# Minibinder variants against a CsoR family transcriptional regulator

The target was a bacterial CsoR family transcriptional regulator.

Target sequence: MEKECCCHKTKERDAKEYKDLCNRLSRIEGQIRGIKGMVEKDAYCIDILNQVSAAQSALNSFTKVLLDNHIKSCVVRDIKEGKDDTVEELVKTIGKFMR

Starting binder: HDIVVEVEAPPGRVLVDGVFEEDGIVYIFIMVVPASDPYEIEEFVYLYDKATGEVTKVEDLDDDEFDEYYQRYLKKGEDVDLLRQIEARLIPR

This is the structural model for those sequences.
Amino acid sequence: MEKECCCHKTKERDAKEYKDLCNRLSRIEGQIRGIKGMVEKDAYCIDILNQVSAAQSALNSFTKVLLDNHIKSCVVRDIKEGKDDTVEELVKTIGKFMR
Amino acid sequence: HDIVVEVEAPPGRVLVDGVFEEDGIVYIFIMVVPASDPYEIEEFVYLYDKATGEVTKVEDLDDDEFDEYYQRYLKKGEDVDLLRQIEARLIPR
Repeated sequence: MEKECCCHKTKERDAKEYKDLCNRLSRIEGQIRGIKGMVEKDAYCIDILNQVSAAQSALNSFTKVLLDNHIKSCVVRDIKEGKDDTVEELVKTIGKFMR
Repeated sequence: HDIVVEVEAPPGRVLVDGVFEEDGIVYIFIMVVPASDPYEIEEFVYLYDKATGEVTKVEDLDDDEFDEYYQRYLKKGEDVDLLRQIEARLIPR
């Protein structure tokens, strides 16, 4: 079984993951700026709420990618090394973001 | 007057995430939140040509190209009046 070792990550893979995360955050920043502009122009409330929903969805997607990267690279390795509290901490962290 | 964008995507929510106009072309940012997996959002750019009335999808859009369009949108700022003219309709595949 291909094992979950952070040290096996290639430079290209790490750079691509970093770029993807940063691009996602840039889009979310722009979405927030757009919402602010709508408020300043007295846009219809439902239209503003739809834009808020889009930003929430983008942030949720970002969070999932971040957790997926963490799980694939570091958490699985720690489990194989007998660091059992890593799983407990992950479950608690996921619970925080699912609220 | 409405600009209608028909988006072929999995069932879910379709949202107009932003809009700007440059040189007679309206650039429309679309987000789809699939009902089956709301964490796997899909993002698209559509163009409305004001001279022809045609709506076209930007095909083969990679992340860098999407970001270039989005940076132009951020510089222009949200056009609220234009945003209200756009209706996105999800066409489930």

Every structure and outcome here was computed by prediction, and none was measured in an experiment.

## The binder's strands and helix 1

Step 1 swapped M to F at position 31 and L to N at position 74 of the starting binder, the first reference, and the modelled interface deteriorated. Binder M31 in strand 3 had rested on target A54 and A58, and binder L74 in helix 1 on target G30. The variant could not be placed reliably, so neither swap could be singled out.

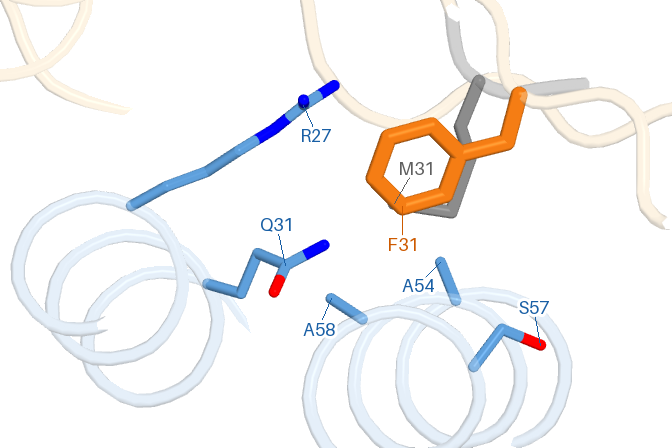
M to F at position 31, with the old side chain gray, the new one orange and target residues, including A54 and A58, blue. These views use one predicted model apiece and draw its polar contacts as dashes; a bond that most other predictions lack is treated as absent in the text.

Step 2, R to H at position 13, left predicted binding about the same. Binder R13 in strand 2 had hydrogen-bonded to target S53, whereas the shorter histidine held no consistent contact. That bond appeared dispensable, and the reference was unchanged.

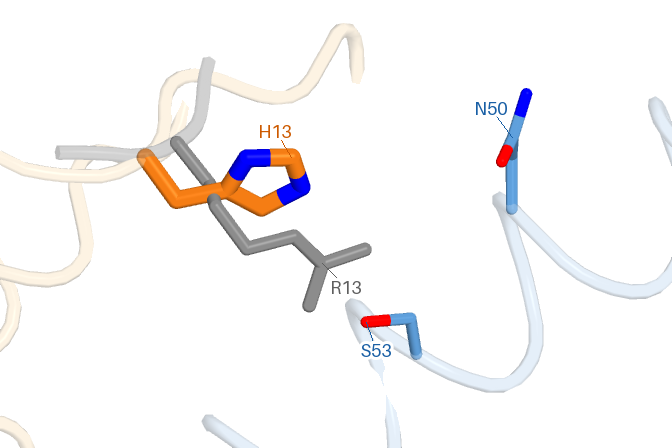
R to H at position 13, beside target N50 and S53.

Step 3 combined R to K at position 13 with L to F at position 74, with no clear predicted effect. The lysine kept the bond to target S53, and the phenylalanine reached target R33 as well as G30. Contacts elsewhere with target Q51, K41 and M38 dropped away, and binder E40 came near the like-charged target D68, possibly cancelling any benefit. Neither swap was kept.

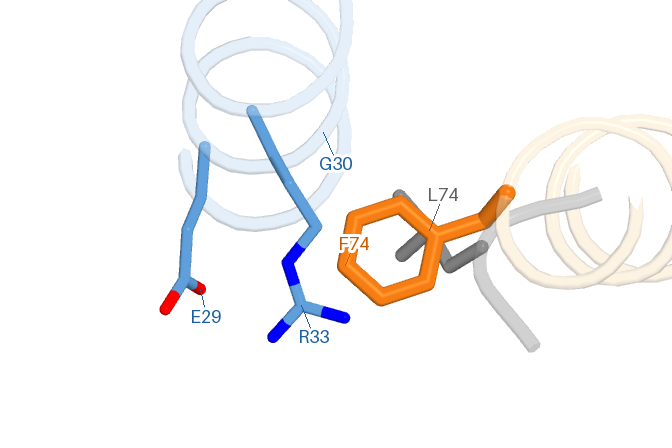
L to F at position 74, near target E29, G30 and R33.

In step 4, L to Y at position 15 gave a predicted gain. The leucine in strand 2 had touched only target A54, but the tyrosine lay across N50, S53 and A54 and hydrogen-bonded to S53. Binder V33 also met target S57, while binder L83 lost its packing on target M38. A broad ring with a polar tip seemed to suit this partly polar patch, and the variant became the reference.

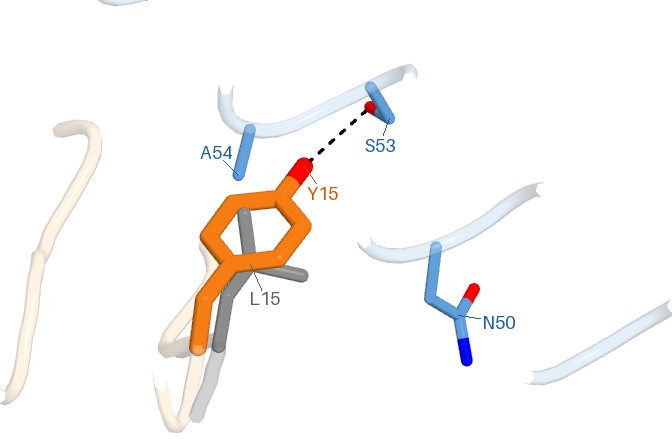
L to Y at position 15, with target N50, S53 and A54.

## Helix 1 and the polar contacts

Step 5, Y to P at position 73, was predicted to impair binding severely. Binder Y73 had only grazed target G30 and G34, yet the variant had no dependable placement. Proline lacks the backbone hydrogen that a helix needs, so it may have distorted helix 1. The tyrosine stayed.

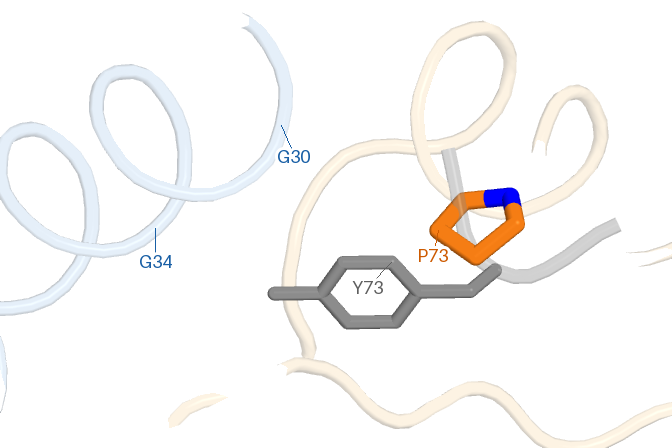
Y to P at position 73, near target G30 and G34.

Step 6 paired Y to R at position 39 with R to K at position 84 and produced a large predicted loss. The binder's loop residue Y39 had lain against target N60 and K64, with a backbone hydrogen bond to S61, and binder R84 had formed a salt bridge with target D47. No trustworthy complex emerged, and both swaps were dropped. Repulsion between the new arginine and target K64 was one possible cause, but it was not tested alone.

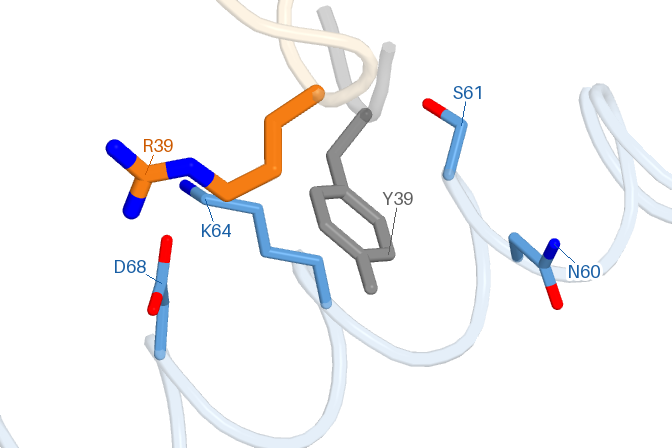
Y to R at position 39, overlaid on the earlier design's pose, with target N60, S61 and K64.

With D to T at position 17 and L to A at position 47, the step 7 variant was expected to be a much weaker binder and was set aside. Binder D17 had hydrogen-bonded to target Q31 and, through the backbone, to Q51, while binder L47 in strand 4 had no stable target contact. The variant's placement was uncertain. Either a lost polar contact or a loosened binder fold could have been responsible.

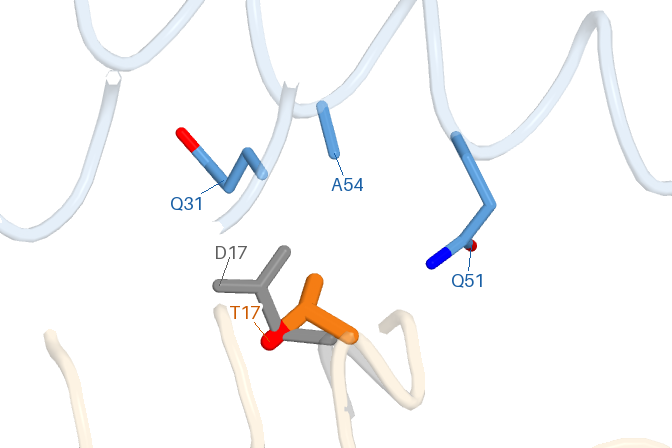
D to T at position 17, superimposed on the earlier design's pose, with target Q31, Q51 and A54.

Step 8 swapped E to Q at position 43 and Y to G at position 70, and the modelled interface deteriorated sharply. Binder E43 had formed a salt bridge with target R27. Binder Y70 had covered target R27 and G30 and hydrogen-bonded to the backbone of R27 and Q31. The variant could not be positioned with confidence and was discarded. Removing a charge and a ring from around the same arginine plausibly hurt, as might glycine's flexibility in a helix, but these effects were not separated.

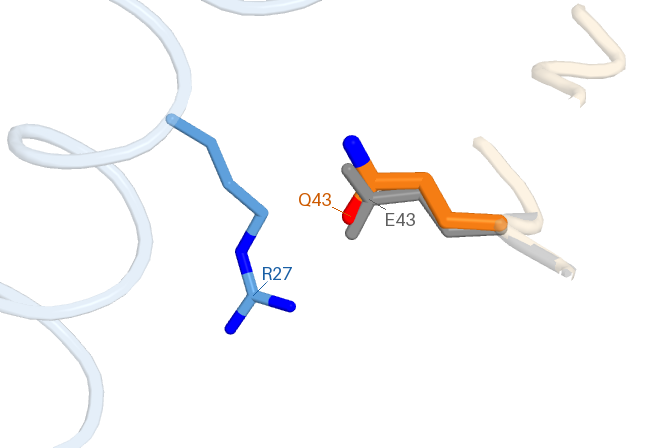
E to Q at position 43, laid onto the earlier design's pose, beside target R27.

## Along the target's helices

Step 9, D to M at position 67, was predicted to improve binding. The aspartate in helix 1 had scarcely reached target N23, whereas methionine packed against both N23 and R27. Its longer, uncharged side chain probably fitted better along the hydrocarbon parts of those residues. M67 joined Y15 in the reference.

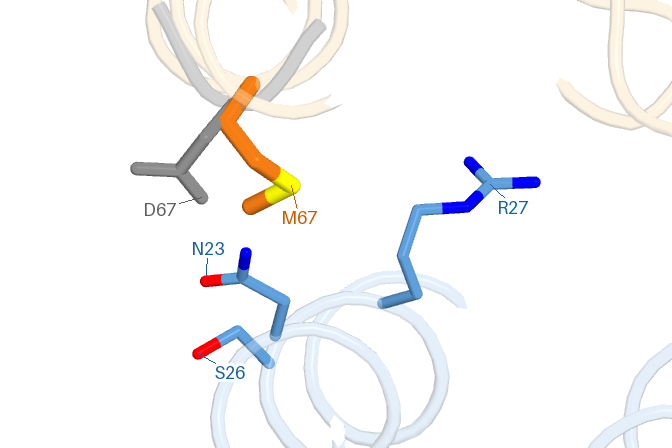
D to M at position 67, with target N23, S26 and R27.

A large predicted loss followed M to Y at position 31 in step 10. The methionine had contacted target A54, but the tyrosine sat on A58, and binder I41 shifted from target A58 to S57. A rigid ring may have been too bulky here, which would also fit the phenylalanine in step 1. M31 was retained.

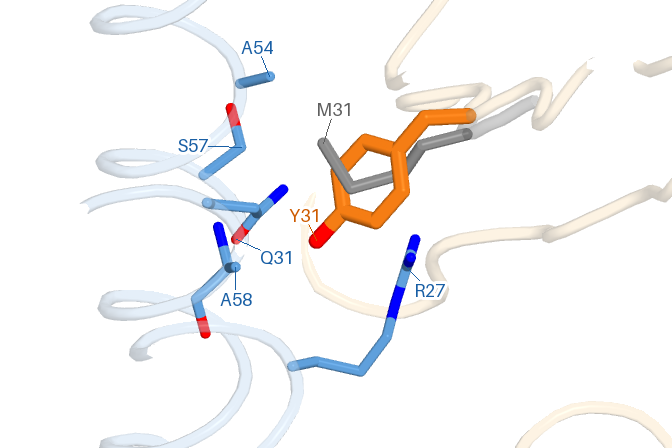
M to Y at position 31, near target A54, S57 and A58.

Step 11, D to E at position 64, made little difference to the modelled interface. Both acids formed a salt bridge with target K19, and the glutamate's added packing against that lysine brought no evident benefit. The reference kept D64.

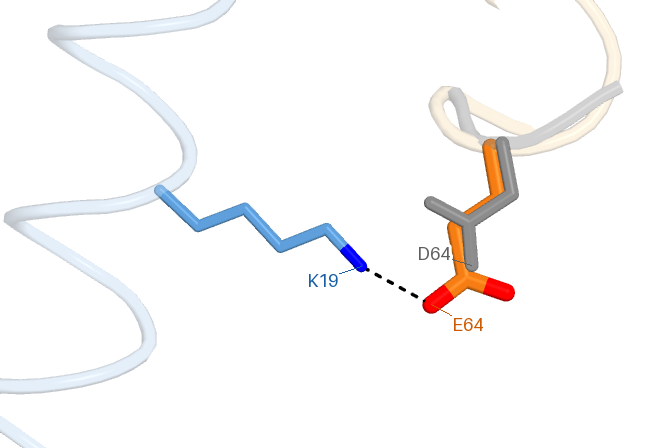
D to E at position 64, beside target K19.

In step 12, E to D at position 78 was predicted to be roughly neutral and was not carried forward. This binder loop residue lost its backbone hydrogen bond to target K41 and only skimmed G34. Binder L74 gained a backbone bond to target R33, while binder D17 lost one to target Q51, so the changes may have balanced out.

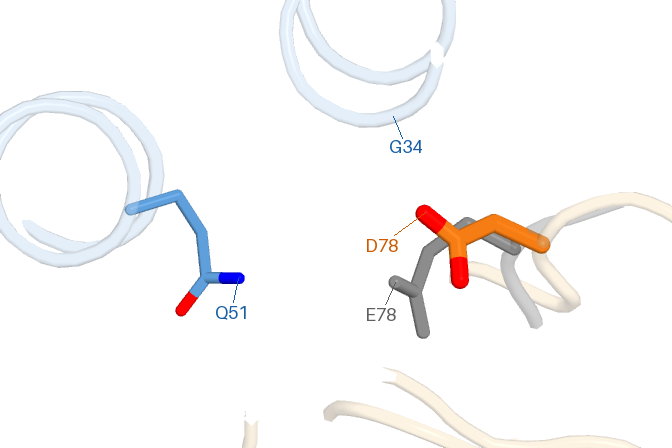
E to D at position 78, near target G34 and Q51.

Step 13, Y to M at position 15, was expected to give a weaker binder. Methionine still touched target S53 and A54 but lacked the tyrosine's contact with N50 and its hydrogen bond to S53. Binder R13 bonded to that serine instead, apparently without making up the difference. As in step 4, the hydroxyl-bearing ring seemed the better match, and Y15 stayed.

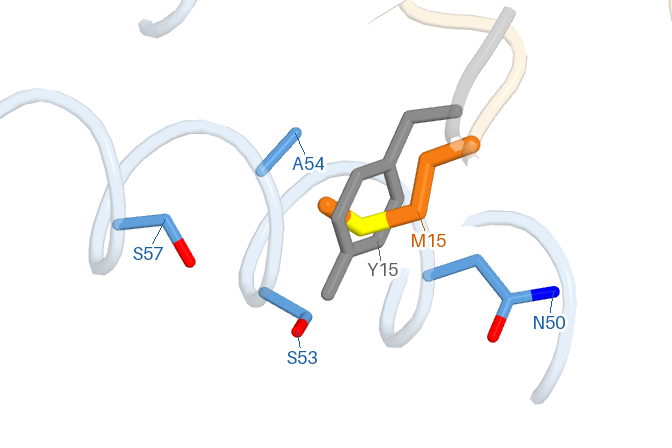
Y to M at position 15, with target N50, S53 and A54.

Step 14 swapped I to H at position 41, which was predicted to impair binding. Like the isoleucine, the histidine in this loop lay against target A58 and S61, and it added a hydrogen bond to the backbone of target S57. The contacts did not explain the loss, though burying a polar ring may have been costly. I41 remained.

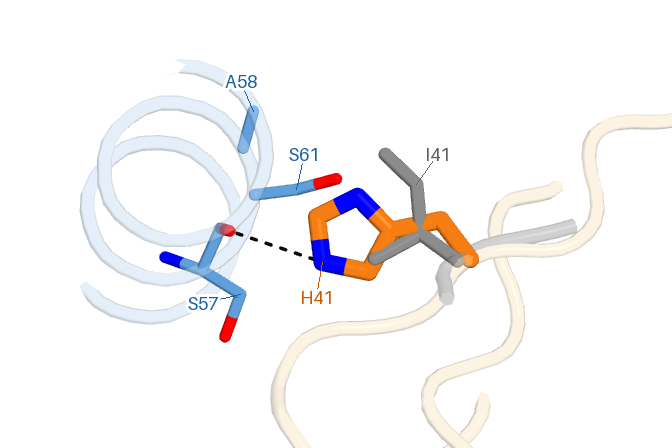
I to H at position 41, with target S57, A58 and S61.

## Around target R27 and G34

After E to W at position 43 and L to Y at position 83 in step 15, the modelled interface deteriorated greatly. Binder E43 had packed against target R27 and paired with its charge, while binder L83 in helix 2 had only brushed target M38 and Q51. No reliable arrangement was found, and the reference stood. As in step 8, the acid at position 43 was gone, but a second swap again obscured the cause.

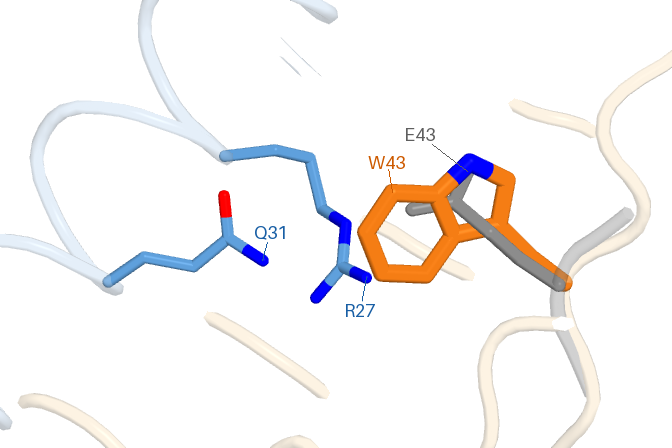
E to W at position 43, overlaid on the earlier design's pose, with target R27 and Q31.

Step 16, D to N at position 63, left predicted binding essentially level. The aspartate had sat near the like-charged target D20, and the neutral asparagine hydrogen-bonded to target R27 instead. The repulsion had perhaps cost little, and D63 was kept.

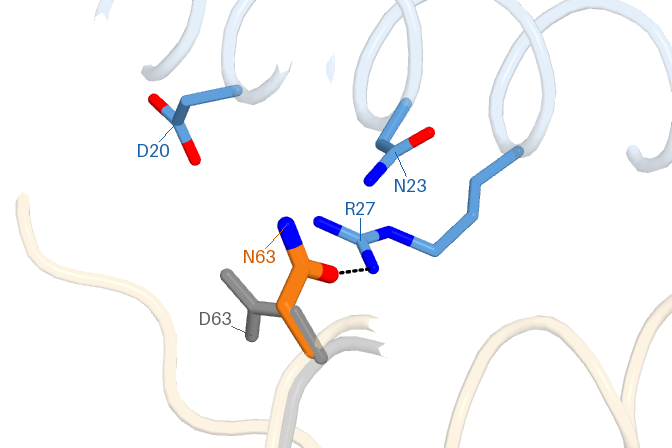
D to N at position 63, near target D20, N23 and R27.

Step 17 combined F to Y at position 66 with E to M at position 78 for a predicted gain, and became the reference. The tyrosine rested on target R27 as the phenylalanine had. The methionine gave up the backbone bond to target K41 and touched G34 and Q51 only lightly. Elsewhere, binder D63 gained a hydrogen bond to target N23 and a salt bridge with target R27, and binder R13 bonded to target S53. The benefit may have been indirect and could not be assigned to either swap.

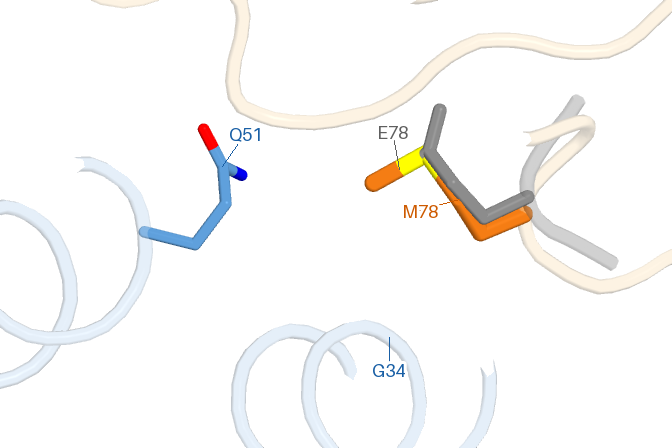
E to M at position 78, near target G34 and Q51.

Step 18 swapped L to V at position 74 and M to L at position 78, and the modelled interface improved. Binder position 74 stayed at the fringe of target G30 and R33, while binder L78 settled onto target G34 and M38. Binder L83 also met target Q51, and binder R13 moved its hydrogen bond from target S53 to S57. Closer nonpolar packing by the loop was a plausible reason, although neither swap was tried alone. Both were kept.

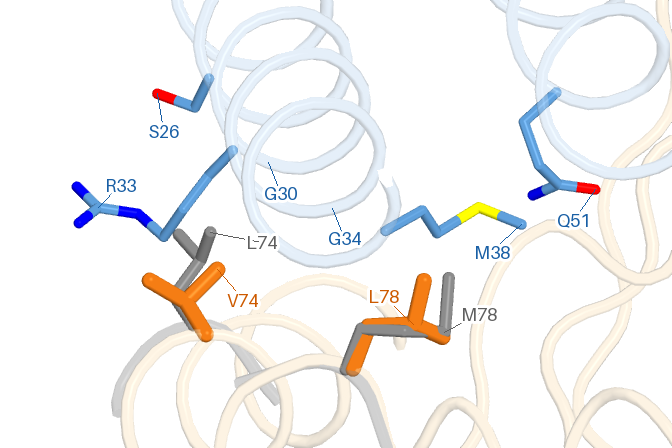
M to L at position 78 and L to V at position 74, with target G30, R33, G34 and M38.

## The whole interface

The step 18 variant was the best overall and was expected to be a far stronger binder than the start. It differed by Y15, Y66, M67, V74 and L78.

Final binder: HDIVVEVEAPPGRVYVDGVFEEDGIVYIFIMVVPASDPYEIEEFVYLYDKATGEVTKVEDLDDDEYMEYYQRYVKKGLDVDLLRQIEARLIPR

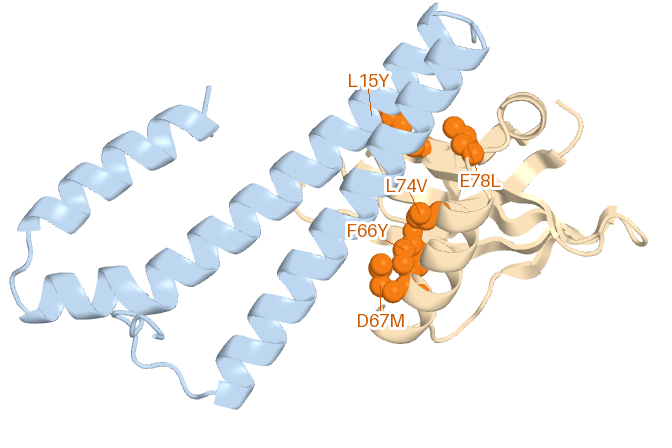
The whole final complex, with the target pale blue, the binder pale orange and the side chains that differ from the start as orange spheres.

The predictions favored broad side-chain coverage of the target's helices. Single swaps gave the clearest support for four binder positions: tyrosine at 15 across target N50, S53 and A54, methionine at 67 along target N23 and R27, flexible methionine at 31 against target A54, and nonpolar isoleucine at 41 against target A58 and S61.

Evidence from paired swaps was less specific. It favored surrounding target R27 with an acid at binder position 43 and aromatic rings at 66 and 70, and placing leucine at 78 against target G34 and M38. It also supported keeping binder D17 by target Q31 and Q51, binder Y39 by target N60 and K64, and binder R84 by target D47. Binder positions 13, 63 and 64 tolerated the polar alternatives tried.

The predictions disfavored an aromatic ring at binder position 31, histidine at 41, leucine or methionine in place of Y15, and proline at 73 in helix 1, even though the side chain there hardly met the target.